The starting design is an 81-residue minibinder that lays two helices across a mostly helical surface of its target, a DUF2513 domain-containing protein from Bacillota. All structures and binding effects described here come from computation, not experiment.

Target sequence: MDLCRLILFKIEAEYKSTALYNLNIDGFDLDTVAYHCKILAEAGLLDSYKPTYGDNRIYSFSVGSLTWAGHDFLDKIREDNMWNRTKNKIKDNALPMTLEIIKSVATNLINDQIKNMFS

Starting binder: DDEDEEEDEEDEEEEERLDAALERIFSQLDAAQDDLFISAIEFKAARRSGGDTDGAYRDFLRAKQDFMDDLDEEIEKARNS

Modelled complex:
């Protein structure tokens, strides 16, 4: 999971005005990072993904900035603890902390996230 | 007084067990959200590429249903323990 999140955070932090080449993420090789950047671009979260191939494998790649959808998506996943999100929502709405309310609120948060991801 | 302290200790132990169960349930939720996140990205990519979005969307709906079923099962365990 976290590779896509790490890529989005790294692009957010490092992008200025020019493409980023061969993004390096600790623990992941070039091929793996490139594949995830490809998917993120196909999902519309990155402005561009431009690979260069040699000998039937990726030799290098570049990525552009986060799109508006990419920034919006990143802001929604920036809170990575679903329990804290659920607790805060329950508190903000003055609801009782029961298992049924916990399930209902967590489900609503998930469904809202899904809507935004698939809209 | 001792009975009151004993009841308070049992309530604290019950709260600790419930807190541990909720941490476990939401830890599984976070793990399932990772799969859901990847499924949503793949669905979005298939949709934009003009490829087969029905397959990716069906896989996403299946993952969401599995997540909901796992959550219901964990809640039933906590309710019955």

On the binder's first helix, Leu22 and Phe26 rest against target Trp83 and Ile102, while Phe37, Ala40 and Phe43 gather around target Met117 and Phe118. The second helix adds nonpolar contacts and salt bridges, from its Asp72 to target Lys103 and its Arg79 to target Glu100. Each round mutates the parent, the best binder design so far.

What happens when F26T and F67Y are made together? The variant ranks worse than the parent and cannot be placed reliably on the target. Binder Phe26 sat among target Met82, Trp83, Thr86, Ile102 and Ala106, a space threonine is probably too small to fill. Binder Phe67 touched target Ile110, and this round cannot separate the two effects.

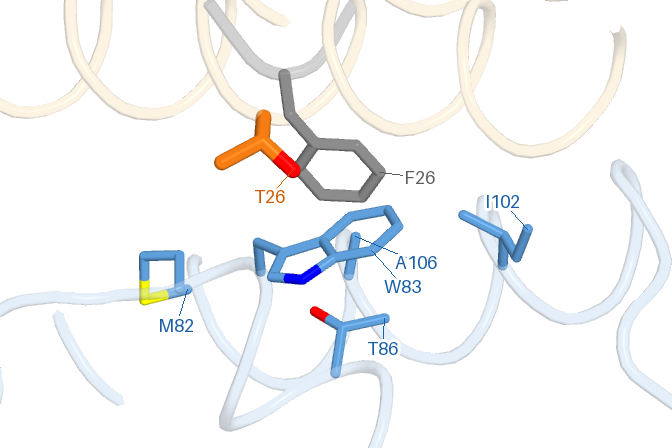
F26T is shown near target Trp83 and Ile102, with the old side chain gray, the new one orange and target residues blue. The close-ups each come from a single predicted structure, whose polar contacts are dashed; the description keeps to bonds found in a majority of the models.

How do I41Q, F43Y and F67Y fare? They are predicted to diminish binding, and the docking becomes uncertain. Binder Ile41 lay against target Cys4, Ile39 and Leu40, and binder Phe43 against target Phe118. All three mutations bring polar groups to nonpolar contacts, a plausible cost, though none can be singled out.

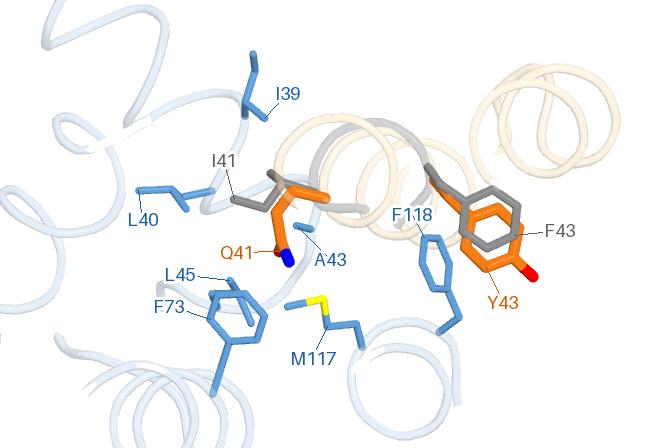
I41Q and F43Y are overlaid on the parent's pose, near target Ile39, Leu40 and Phe118.

What does D30L do? It scores below the parent. Binder Asp30 had no lasting contact with the target, and the leucine variant has no dependable placement, so contacts do not explain the loss.

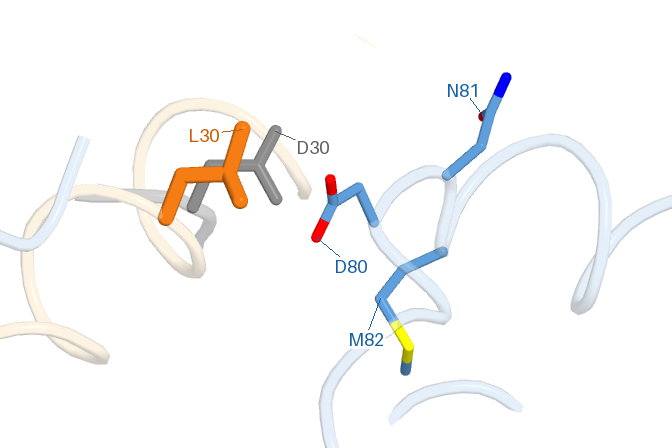
D30L appears beside target Asp80, Asn81 and Met82.

How does the design respond to A40Y? It becomes a poorer predicted binder. Binder Ala40 tucked its methyl group against target Met117 and Phe118. A tyrosine ring may crowd that spot, though the modelled complex is too uncertain to show it.

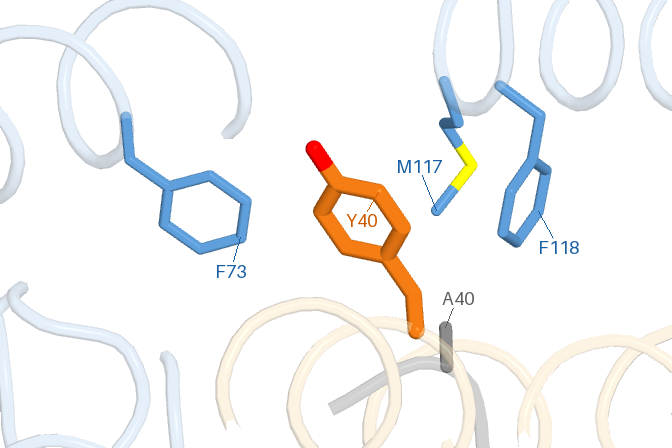
A40Y is drawn with target Phe73, Met117 and Phe118.

What comes of I41L? It is predicted to boost binding, and the variant becomes the parent. Binder Ile41 touched target Cys4, Ile39 and Leu40, whereas leucine meets target Met117. The two side chains are equal in size and both nonpolar, so the benefit probably comes from shape, with leucine branching one carbon farther from the backbone.

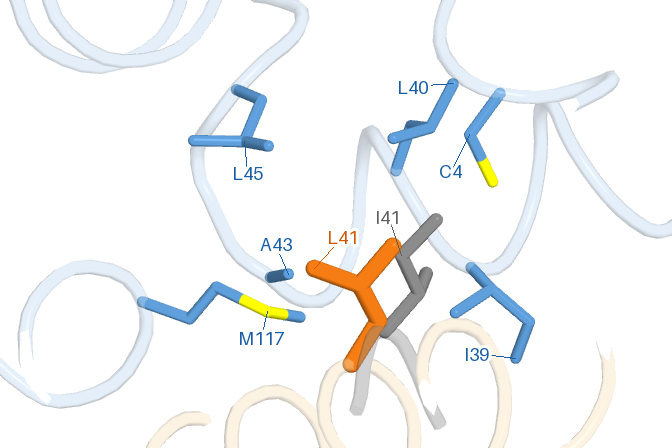
I41L sits among target Cys4, Ile39, Leu40 and Met117.

Where do L22V, L36V and A45R leave the design? It ranks far worse, with no trustworthy bound arrangement. The valines shorten side chains that reached target Trp83 and Ile102 (binder Leu22) and target Ile110 and Ile114 (binder Leu36). Arginine adds bulk and charge where binder Ala45 fitted against target Glu42 and Ala43. Gaps, crowding or both could be responsible.

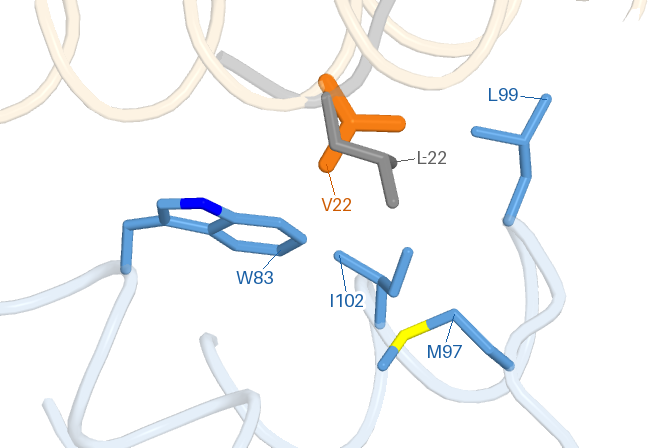
L22V is shown with target Trp83, Leu99 and Ile102.

What is the effect of E3F, D19M and L22M? The variant scores above the parent, and all three mutations are carried forward. Binder Met19 gives up the aspartate's salt bridge to target Lys87 but still touches that residue and target Trp83, and adds target Met97. Binder Met22 keeps leucine's contacts with target Trp83 and Ile102 and also reaches target Leu99. Flexible, nonpolar methionines plausibly cover this patch more fully, though no mutation is tested alone. Binder position 3, in a loop, makes no consistent contact before or after.

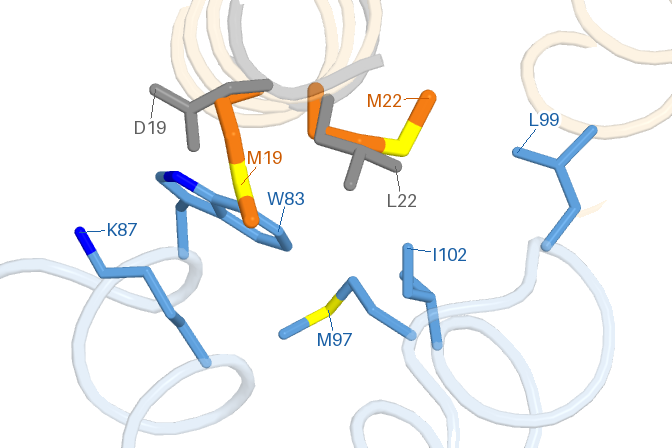
L22M and D19M appear with target Trp83, Lys87, Met97 and Leu99.

What does F67Y do by itself? It ranks about level with the parent and is not kept. Either ring rests on target Ile110, so the added hydroxyl seems tolerated without offering much.

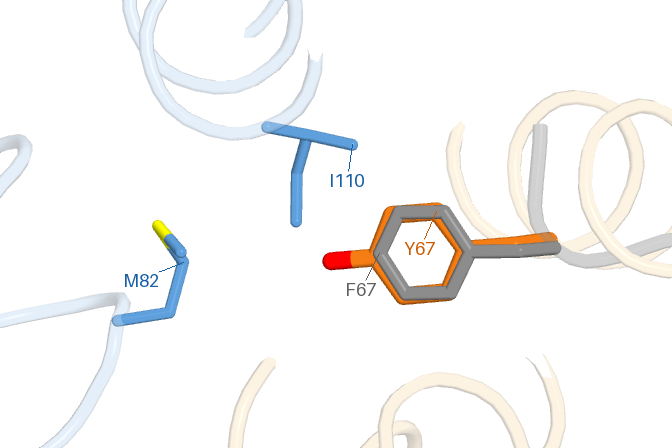
F67Y is drawn beside target Met82 and Ile110.

How does the combination of F43M, K64R and M68L perform? It is predicted to bind far worse. Binder Met43 retains the contact with target Phe118, and binder Arg64 the hydrogen bond to target Asn111. Binder Leu68 keeps target Thr107 but loses Ile110, and binder Arg47 loses its hydrogen bond to the backbone of target Phe118. These modest changes only partly explain so large a drop.

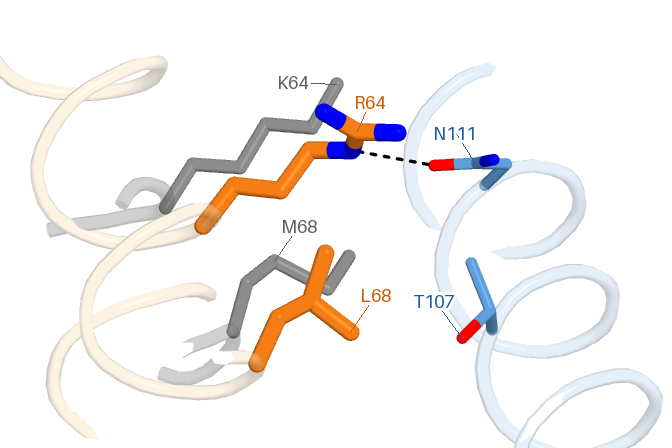
M68L and K64R are shown near target Thr107 and Asn111, with the parent overlaid on the variant's pose.

What does A40Y do in the current parent? It ranks worse here too. The tyrosine keeps alanine's contacts with target Met117 and Phe118 and adds a hydrogen bond to the Met117 backbone. However, binder Leu41 loses target Met117 and binder Leu36 loses target Ile114, suggesting that the ring fits at its neighbours' expense.

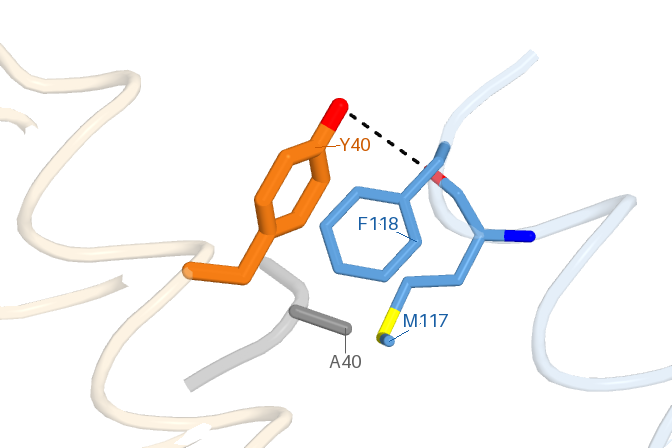
A40Y appears next to target Met117 and Phe118.

What if F67Y is paired with I75F? The result is a better predicted binder and becomes the parent. Binder Ile75 touched only target Leu99, while phenylalanine spans target Leu99, Ile102 and Lys103, whose long hydrocarbon stem can support a ring. Binder Tyr67 stays on target Ile110. Since F67Y alone made little difference in the same parent, I75F probably supplies the gain.

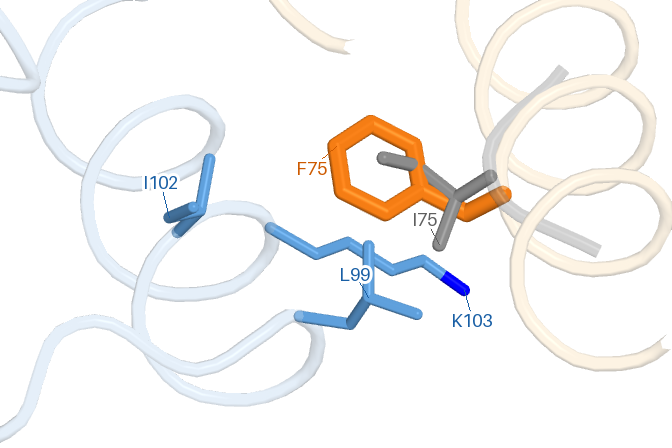
I75F is shown with target Leu99, Ile102 and Lys103.

How do F26M and F37N affect the design? It scores far below the parent, and its position on the target is unresolved. Binder Phe26 lay against target Met82, Trp83, Ile102 and Ala106, and binder Phe37 against target Met1, Ile110, Gln113, Ile114 and Met117. Replacing both rings, one with a small polar amide, likely strips away much of the nonpolar core of the interface.

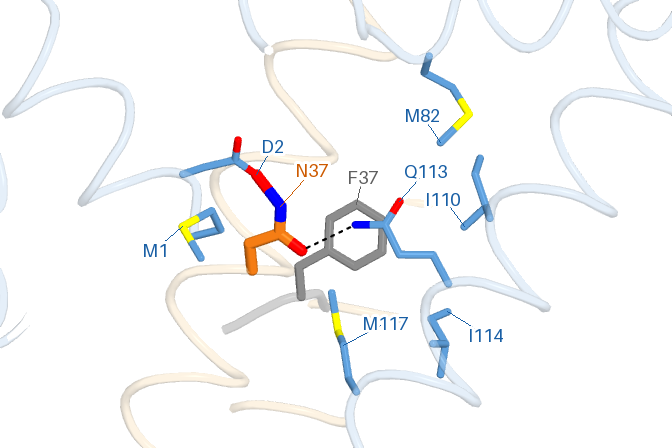
F37N is drawn among target Met1, Ile110, Ile114 and Met117.

What follows from E23D and A78P? The pair is predicted to diminish binding sharply. Binder Glu23 leaned on target Trp83, which the shorter aspartate only grazes, and proline loses the contact binder Ala78 made with target Leu99. Proline also lacks the backbone hydrogen a helix uses, so it may unsettle the end of the second helix.

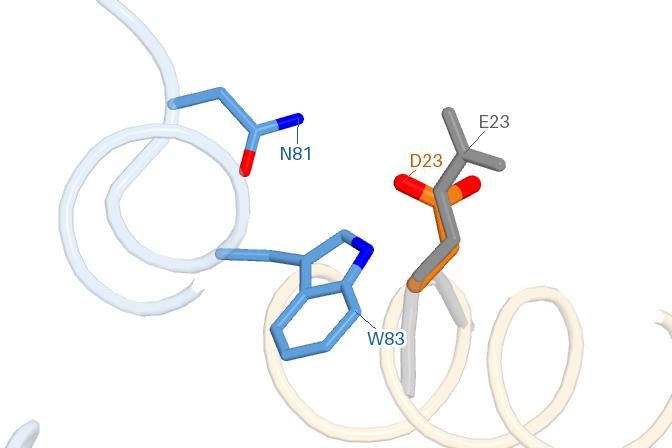
E23D appears near target Asn81 and Trp83.

And what of A40S? It ranks far worse than the parent. Alanine nestled against target Met117 and Phe118, whereas serine hardly reaches Met117, and binder Gln33 and Phe37 both lose target Ile110. A hydroxyl is costly to bury among nonpolar groups. Together with the tyrosine results, this suggests the site needs a side chain both small and nonpolar.

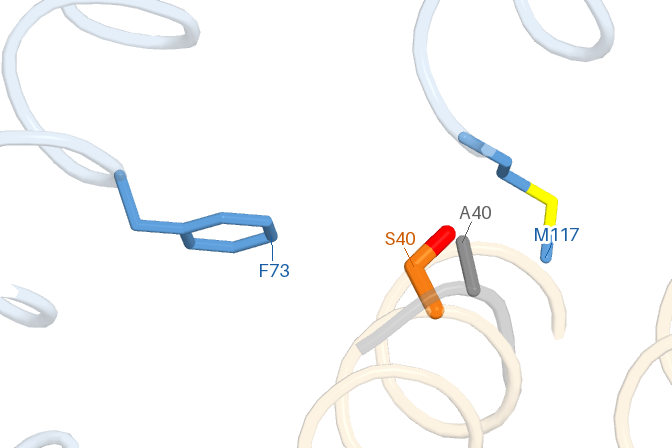
A40S is shown by target Phe73 and Met117, with the parent superimposed on the variant's pose.

How do L41M and K44M turn out? The variant is predicted to bind worse. Binder Met41 keeps target Leu40 and Met117 but trades Ile39 and Ala43 for Cys4 and Phe73. Binder Met44 adds target Met117 and Phe118 to lysine's contact with Ala43. Nearby, binder Ala45 loses target Ala43 and binder Arg48 loses its hydrogen bond to that residue's backbone, which may outweigh the new contacts.

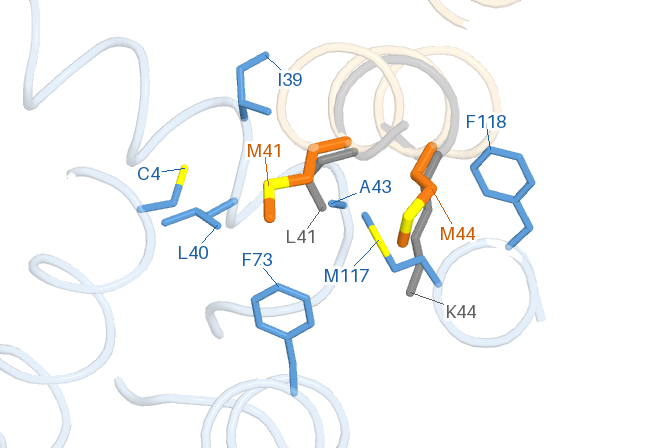
L41M and K44M are drawn with target Leu40, Ala43, Met117 and Phe118.

What do L18W, A40I and F75H do together? They yield a much poorer predicted binder. Binder Trp18 keeps target Met97 and Ile102 but loses Leu99, and binder Ile40 reaches target Ile114 while adding bulk at an apparently tight site. Binder His75 gains a hydrogen bond to the backbone of target Leu99 but gives up target Ile102. Any of the three could contribute.

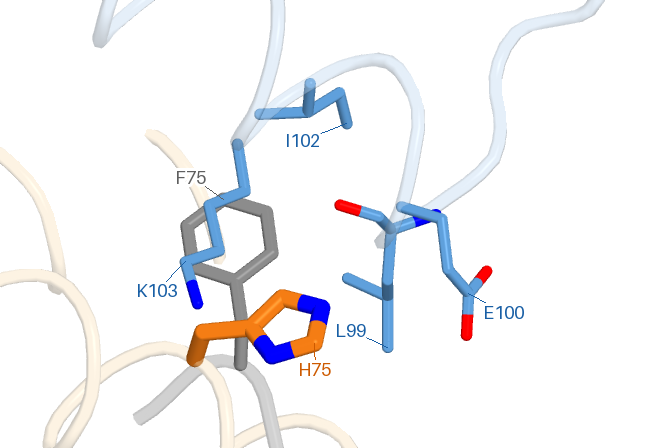
F75H appears with target Leu99, Ile102 and Lys103.

How does the design take M22R, Y67M and A78K? It scores far below the parent, and the binder shifts on the target. Binder Arg22 leaves target Trp83, Leu99 and Ile102 for Ile90, Lys91 and Met97. Binder Lys78 loses target Leu99 and only brushes Met97, while binder Met67 keeps target Ile110 and adds Ala106. The nonpolar patch around target Leu99 plausibly rejects the new charges.

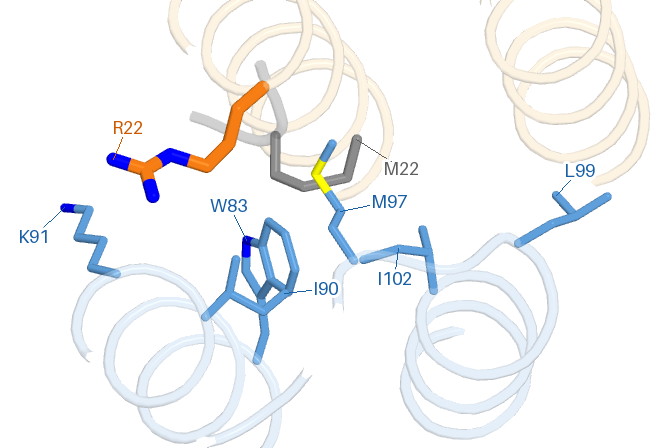
M22R is shown with target Trp83, Ile90, Lys91 and Leu99.

What results from A40K, L71I and D72S? The variant is predicted to bind far worse, and no clear binding mode emerges. Lysine puts a long, charged chain where alanine met target Met117 and Phe118. The other mutations both concern target Lys103: binder Leu71 rested against it, and serine cannot replace binder Asp72's salt bridge to it. Their separate costs are unknown.

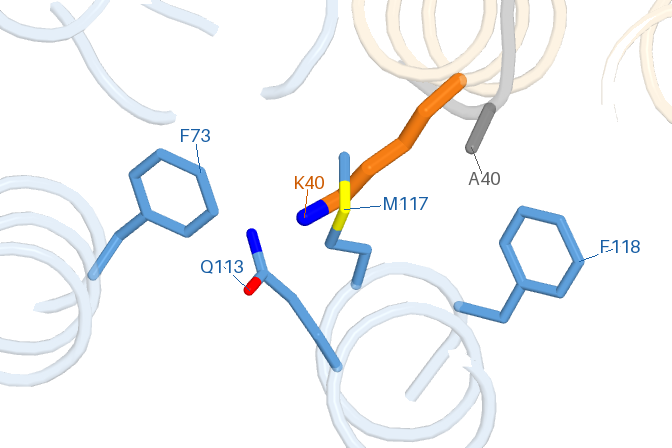
A40K is overlaid on the parent's pose, near target Met117 and Phe118.

What about K44S with R79D? The pair ranks worse than the parent. Binder Ser44 loses lysine's contact with target Ala43 and scarcely meets target Met117. Binder Asp79 touches target Leu99 but cannot form arginine's salt bridge to target Glu100, whose negative charge it shares. Either loss could account for the result.

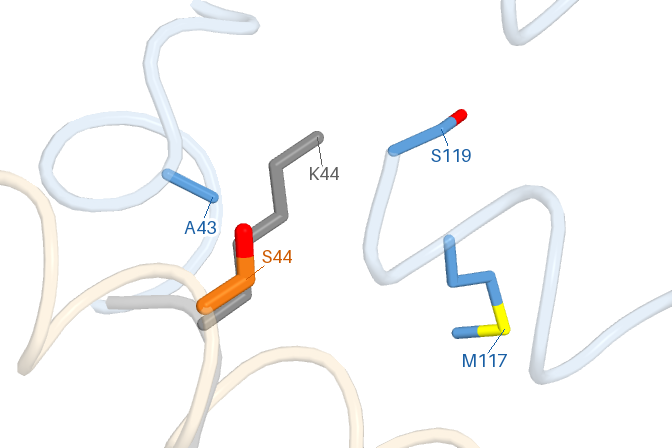
K44S is drawn near target Ala43, Met117 and Ser119.

The best design overall comes from the round pairing F67Y with I75F, and it also carries E3F, D19M, L22M and I41L. It ranks far better than the starting design, and its interface is predicted with confidence.

Final binder: DDFDEEEDEEDEEEEERLMAAMERIFSQLDAAQDDLFISALEFKAARRSGGDTDGAYRDFLRAKQDYMDDLDEEFEKARNS

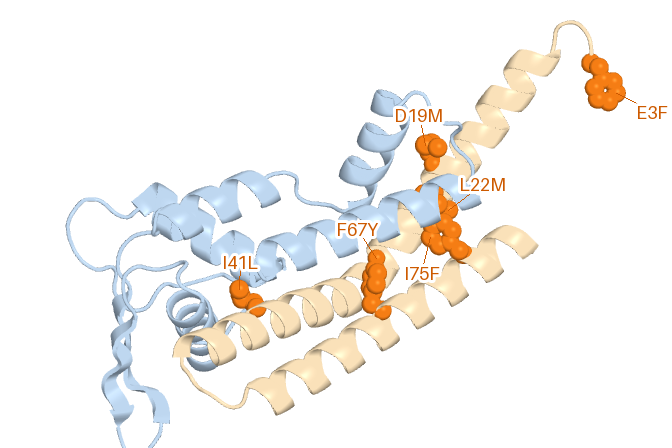
The whole final complex shows the target in pale blue and the binder in pale orange, with side chains that differ from the start as orange spheres.

The predictions favor a binder that covers two nonpolar regions of this target with well-fitted side chains. Around target Trp83, Met97, Leu99 and Ile102, they favor large hydrophobic residues: binder Met19 and Met22, which arrived together, and the rings of binder Phe26 and Phe75. Around target Ile110, Ile114, Met117 and Phe118, they favor keeping binder Phe37 and Phe43, with leucine at binder position 41 and a small, nonpolar alanine at 40. Binder position 67 accepts phenylalanine or tyrosine, and binder Phe3 has no evident role at the interface.

At the edges, the best-ranked design keeps salt bridges from binder Asp72 and Arg79 to target Lys103 and Glu100, and hydrogen bonds from binder Arg47 and Arg48 to the target backbone. The clearest thing to avoid is bulk or polarity at binder position 40. On the less direct evidence of combined mutations, the predictions also disfavor shrinking the hydrophobic residues, placing charges against the nonpolar patches, breaking those edge salt bridges and putting proline in a helix.